# Design review: an antibody Fv against a bacterial PIN-family protein

The starting design is an antibody Fv that rests its heavy chain on a helical patch and the adjoining loop of its target, a putative PIN-family toxin from a bacterial toxin-antitoxin system. All structures and binding effects here, however plausible, are computed rather than measured.

Target: MKIIFDTNILISAALKGGKPKSAISLVIASSRFVWIASDVIIQEYKEVLNRPKLKLPATTKQEWLEMIDLAVKLIDVSITVDFPRDRKDAKFLVCAIASNADYLVTGDRDFEEILDLGVTQVVTVSQFLELIEDK

Starting design: VH: EVQLVQSGAEVKKPGESLKISCKGSGYTFTRYGIGWVRQMPGKGLEWMGYIFPSLSFSRYSEKFKVQVTISADKSISTAYLQWSSLKASDTAMYYCARLQQGKGKSFALDVWGQGTLVTVSS VL: DIVMTQTPLSLSVTPGQPASISCRSSQSLTESDGNIFLHWYLQKPGQSPQLLIYEGSNRFSGVPDRFSGSGSGTDFTLKISRVEAEDVGVYYCMQDLNVPWTFGQGTKVEIK

Here is the predicted structure of the unmutated complex.
């Protein structure tokens, strides 16, 4: 199964751990899942992890940066999809459509307004964990 | 040269605690998982659980979840298997093995330790 | 738990002859994207296990080309085209699709 994580999930995992860290760890550590992202998503992950305002310990930041390099499967997004809304959110939607992702995991309901992502389900961290624990 | 070197054989009594080690060398320890496999005398292989040290994340076979603790110390590239109270039925060979974590889906056990023989007898 | 069943449990082979080992799983180890969650290991006498074949058919580095893996779904086969003396030991299939990861019972290969 192909899983896309919203950047907020990664930041919550790095700062606080908890369910966001459990979800990312399970996807990394399970053969059944692959964490996918486009180049622009990977760039955003790294840029946000490097923000001084996060006060992220240098060792923790470096471990997450290395884990992204090791675990994230790069998806080539060669299709152009017009999302006239905020382009920052559009990168996740484009990646989901281009890859036929199974899940887009987000911390809020911003993506619930989008009714046609093909096969991709938009889920919260708690919803995602419940779905994979059931199986 | 990628190696997993395990601690030496142990002879213990029932009820004693034990912690055996698996030291990785020749690779970046934090980029891979470590699995533990039991082999009882004259028997096949049994998967016990694994740890991804970089994540501090472990999973267990339900059979072993209460009986053992899997841990790691990233600063010395070492994984551990620990019992709080050994039983005679814990007499076995214990192997550690490296999980090949590629961008694909394989968690094949690509490098194995030499094994640690644990003997539990009165 | 996914049950892995190997046949035969023991095999006696004349040097230079072929050998074939079957592994059957209680549920499919092939995902819809074609990925295969089955691996083969050899444990030579007195040694640790070693990886032979990963993901159904891929030979691990340094494994001779007389070893081949095939199959999909619930049925998998390890073949040795010409058995040599150093091929003796116990062969295990293993699945990593679901926790707990499970091994087959093992197939002991001997020279006769």

Binder residues carry H: or L: for the heavy or light chain, target residues have no prefix, and numbering is sequential along each chain.

In CDR-H2, H:Y50, H:F52 and H:F57 surround A29, while H:L55 reaches S25, I28 and M67. H:R31 lies against L70, and framework H:K74 forms a salt bridge with E63. CDR-H3 and the light chain cover the S30–R32 loop, with H:K105 extending to V34.

## The helical patch and its borders

Trial 1 makes H:R31->I and L:L97->K, which are expected to leave the complex about as strong as before. The isoleucine extends the L70 contact to E66 and M67, while the lysine trades R32 packing for a backbone hydrogen bond to S31. Losses elsewhere, including the H:L55 bond to K21, may offset these gains. The starting design remains the template, meaning the best design so far.

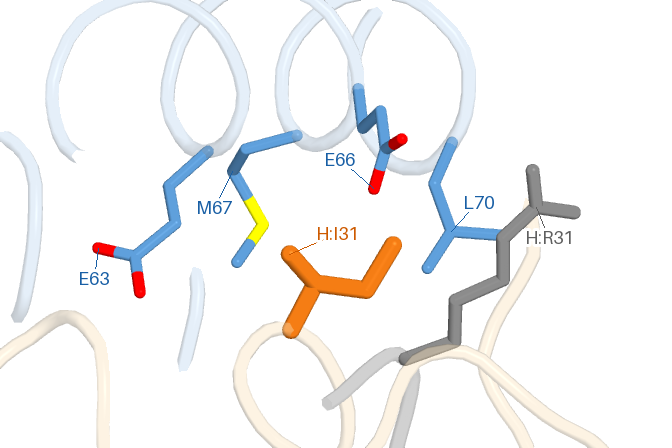
H:R31->I beside E63, E66, M67 and L70, with the old side chain gray, the new one orange and target residues blue. In every panel, a dashed line is a polar contact in that particular model; a bond that most other predictions lack is treated as absent in the text.

Trial 2, H:S58->T with H:Q101->R — predicted call: far worse. In the template, H:S58 has no steady contact and H:Q101 only grazes I28 and L70. The variant cannot be placed confidently. A long, charged arginine may suit those hydrophobic neighbors poorly, but neither substitution is tested alone.

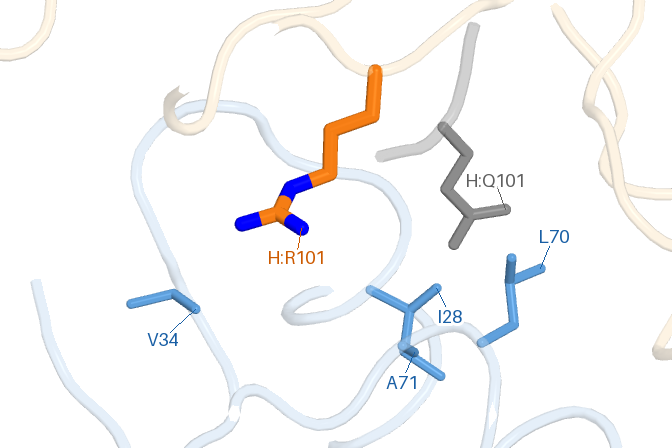
H:Q101->R near I28, V34, L70 and A71, with the variant laid onto the template's pose.

Trial 3 combines H:F57->M and L:D96->E, and honestly, the modelled mutant looks like a large step backward. No reliable pose emerges. Methionine removes the ring covering S25, L26 and A29, and glutamate lengthens a residue that hydrogen-bonds to S31. Either could spoil a close fit.

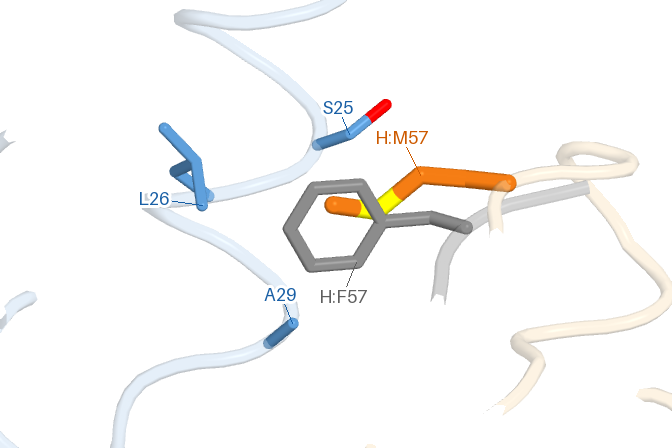
H:F57->M beside S25, L26 and A29.

Once H:L55->F and H:F57->D are in the sequence, in trial 4, predicted affinity is far lower. The binding geometry becomes uncertain. Phenylalanine may crowd the leucine's place against I28 and M67, while aspartate would put a charge on the largely nonpolar surface around L26 and A29.

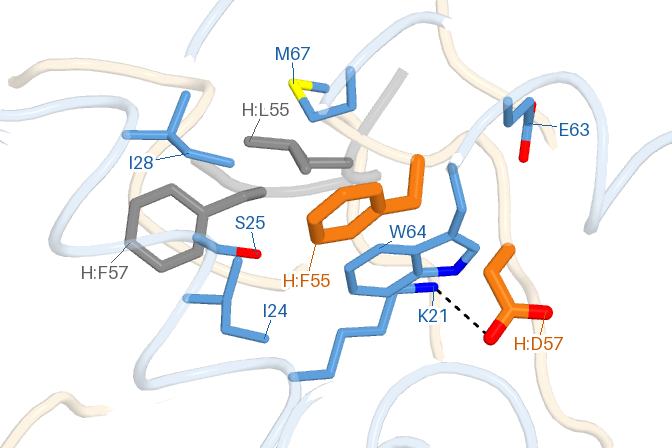
H:L55->F and H:F57->D, with target residues including K21, S25, I28 and M67.

## The S30–R32 loop and neighboring strand

Trial 5 introduces H:K103->N and H:F107->Y, which are expected to weaken the complex greatly. The template's H:K103 only brushes the region around D69, whereas H:F107 sits against A29, S30 and S31. Tyrosine's hydroxyl may be hard to accommodate there, though the variant yields no dependable pose to check.

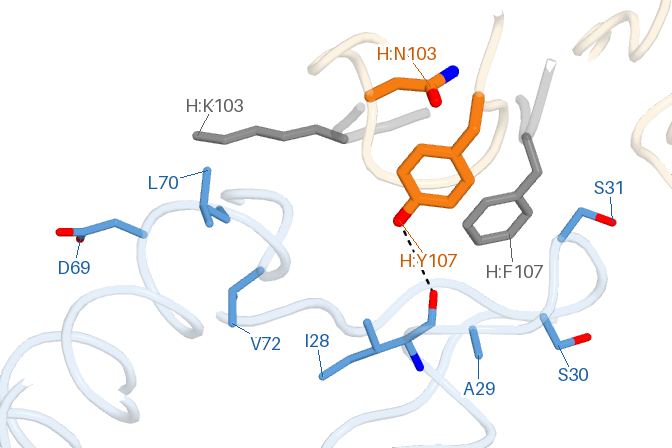
H:F107->Y and H:K103->N, with I28–S31, D69, L70 and V72.

Trial 6, H:K103->G with H:F107->L — predicted call: little difference. Glycine makes no steady contact, and leucine keeps A29 and S30 but gives up S31. L:F37 gains R32, while H:L55 loses I28 and L:D96 loses its backbone bond to S31. This template seems to tolerate a smaller hydrophobic residue at H:107.

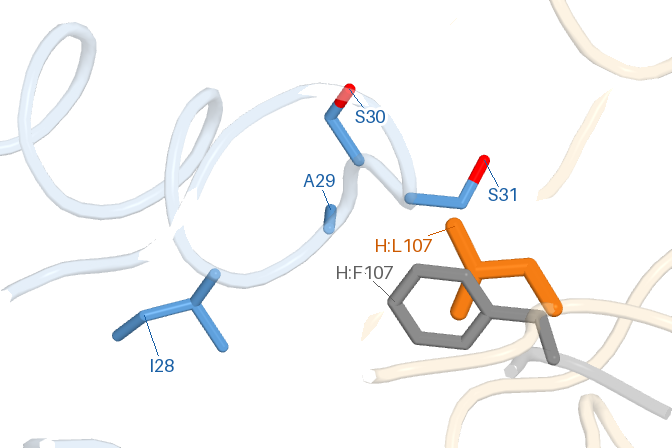
H:F107->L beside I28, A29, S30 and S31.

Trial 7 pairs H:G104->E with L:N98->D, and the modelled mutant looks like an improvement. Where asparagine hardly reaches R32, aspartate packs against it and forms a salt bridge. H:104 has no steady contact before or after, so charge pairing is the likelier explanation, though it is not isolated. Both substitutions enter the template.

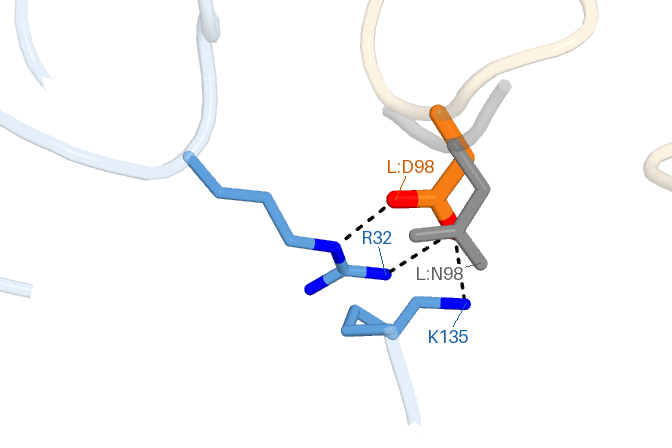
L:N98->D with R32 and K135.

With H:K105->R and L:I36->T in place, in trial 8, predicted affinity is higher. The lysine hydrogen-bonds to the backbone of V27, I28, S30 and F33. Arginine instead bonds with S31 and lies against S31, F33 and V34, perhaps because its flat guanidinium group suits both roles. L:36 makes no steady contact either way, but could contribute indirectly. Both substitutions are carried forward.

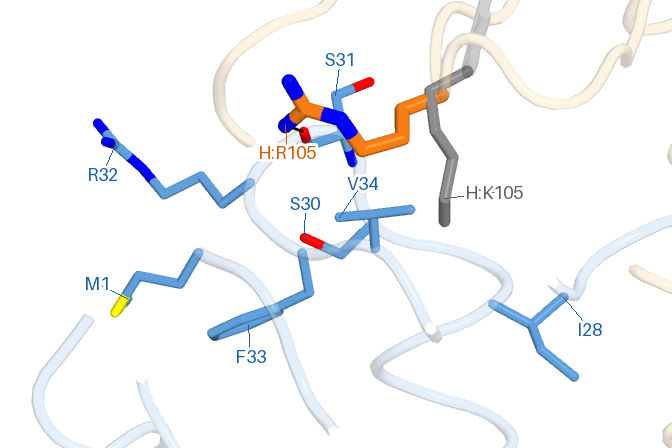
H:K105->R with target residues including I28 and S30–V34.

Trial 9 makes H:F107->L and L:F37->Y, which are expected to weaken the complex severely. The template's rings meet A29 and S30, and S31, respectively, and the variant has no trustworthy pose. The added hydroxyl may disturb the fit at S31, but the leucine's tolerance in trial 6 need not hold on this newer template.

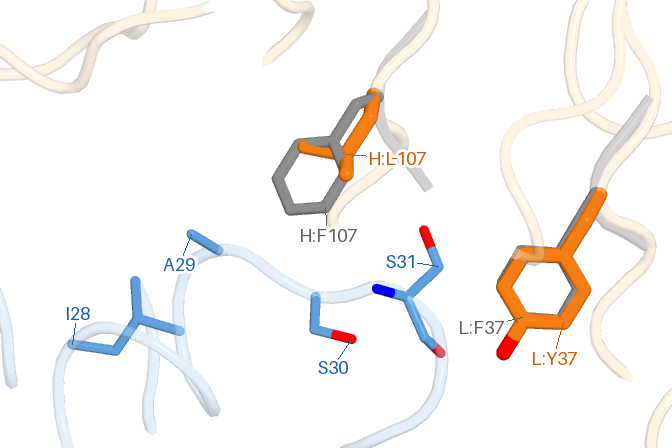
H:F107->L and L:F37->Y near I28–S31, with the variant laid onto the template's pose.

Trial 10, H:R105->K with L:D98->N — predicted call: worse. Lysine recovers its earlier backbone bonds but loses the packing against F33 and V34, and asparagine reduces the R32 salt bridge to a hydrogen bond. This double reversal supports keeping the arginine and aspartate without separating their contributions.

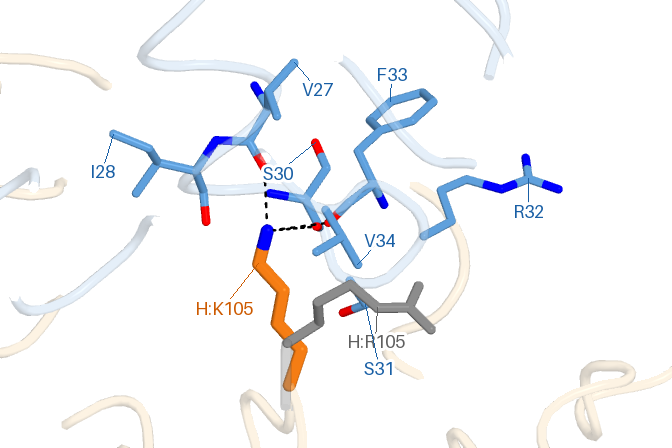
H:R105->K with V27, I28 and S30–V34.

## Contacts across the helices and loop

Trial 11 combines H:F52->W and L:F37->W, and frankly, the computed mutant looks like a step backward. H:W52 loses the phenylalanine's contact with A29, while L:W37 stays against S31 and H:R59 gains a hydrogen bond to S30. The larger ring may not fit the aromatic cluster around A29.

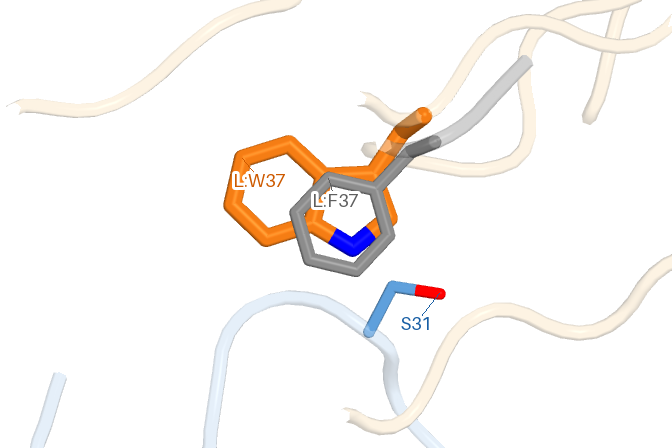
L:F37->W beside S31.

Once trial 12 puts H:R31->L and L:D98->Q in the sequence, expected affinity is far lower. Leucine keeps L70 and adds E66, but glutamine leaves R32 altogether, and H:R105 loses a backbone bond to S31. Since trial 1 tolerates a hydrophobic H:31, the lost salt bridge is the stronger suspect.

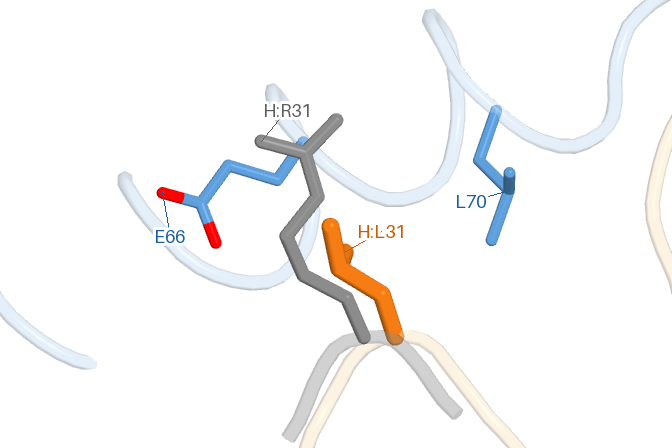
H:R31->L beside E66 and L70.

Trial 13 introduces H:F57->H and H:K103->L, which are expected to weaken the complex sharply. The variant cannot be positioned reliably. Histidine offers L26 and A29 a smaller, more polar ring, and leucine cannot make the hydrogen bond that H:K103 now donates to the D69 backbone. Either loss could matter.

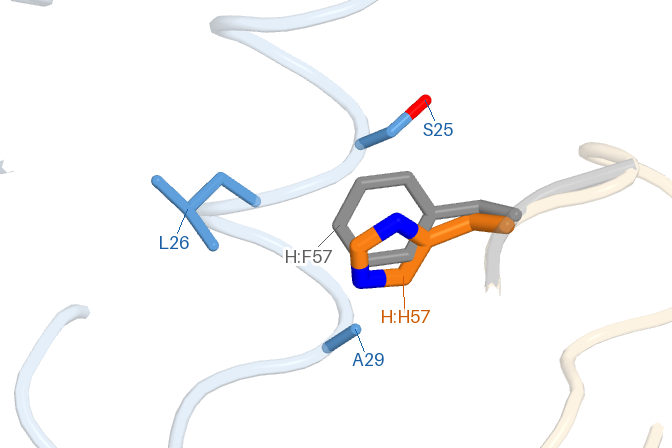
H:F57->H near S25, L26 and A29, with the variant laid onto the template's pose.

Trial 14, H:R59->T with L:F37->N — predicted call: far worse. The original residues lie against L26 and S31, respectively. Their shorter, polar replacements may fail to reach, although the variant's pose is too uncertain to tell.

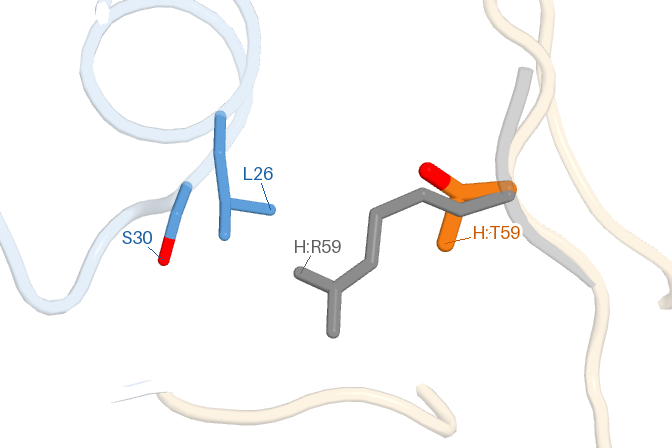
H:R59->T near L26 and S30, with the variant laid onto the template's pose.

## The rims near K21 and D69

Trial 15 pairs H:S56->D with H:Q100->K, and in the prediction this mutant looks like an improvement. Neither original residue has a steady contact, nor does the new lysine, and aspartate only skims K21. Attraction between those opposite charges is plausible, but the contacts do not really explain the gain. Both substitutions join the template.

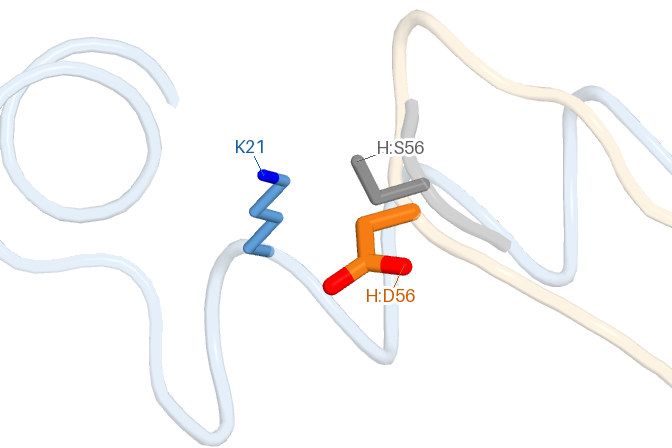
H:S56->D beside K21.

With H:K103->G and H:F107->L introduced again, in trial 16, predicted affinity is far lower. Glycine forfeits the D69 backbone bond and L70 packing, leucine keeps A29 but loses S30, and H:R31 loses a salt bridge to E66. The same pair is neutral in trial 6, where H:K103 is scarcely engaged, so this template may simply have more to lose.

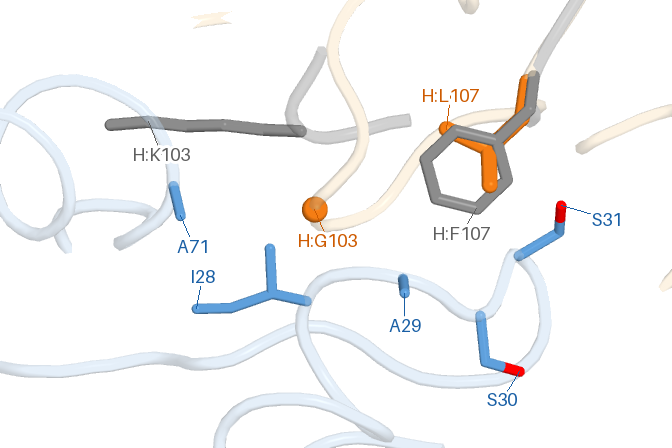
H:K103->G and H:F107->L near I28–S31 and A71, with the template laid onto the variant's pose.

## The whole interface

The best design is the template from trial 15, carrying H:S56->D, H:Q100->K, H:G104->E, H:K105->R, L:I36->T and L:N98->D. It is predicted to be far better than the start, with moderate confidence in its interface.

Final design: VH: EVQLVQSGAEVKKPGESLKISCKGSGYTFTRYGIGWVRQMPGKGLEWMGYIFPSLDFSRYSEKFKVQVTISADKSISTAYLQWSSLKASDTAMYYCARLKQGKERSFALDVWGQGTLVTVSS VL: DIVMTQTPLSLSVTPGQPASISCRSSQSLTESDGNTFLHWYLQKPGQSPQLLIYEGSNRFSGVPDRFSGSGSGTDFTLKISRVEAEDVGVYYCMQDLDVPWTFGQGTKVEIK

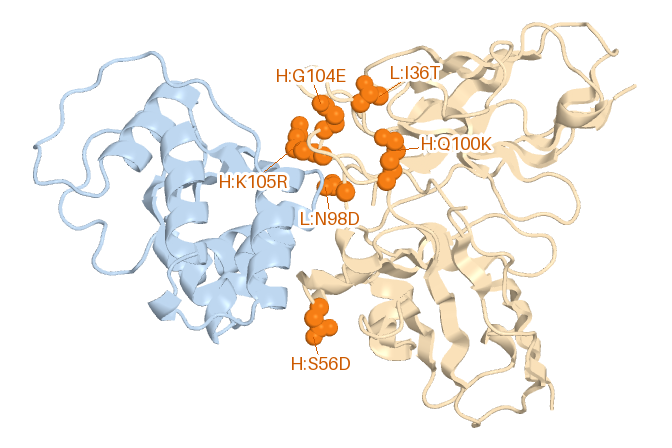
The final complex, with the target pale blue, the binder pale orange and side chains that differ from the start as orange spheres.

On the helical patch, the predictions favor close hydrophobic cover: H:Y50, H:F52 and H:F57 around A29, H:L55 against I28 and M67, and the long H:R59 over L26. At the loop they favor phenylalanines at H:107 and L:37, L:D96 beside S31, arginine at H:105 spanning S31 and V34, and aspartate at L:98 facing R32. Basic residues complete the modelled rim, with H:K74 at E63, H:R31 at E66 and H:K103 at the D69 backbone.

The predictions argue against replacing H:F57, enlarging or hydroxylating the contacting phenylalanines, neutralizing L:D98, or removing H:K103 once it is engaged. Because every trial pairs substitutions, these preferences are inferences, and a change tolerated on one template needs checking again on the next.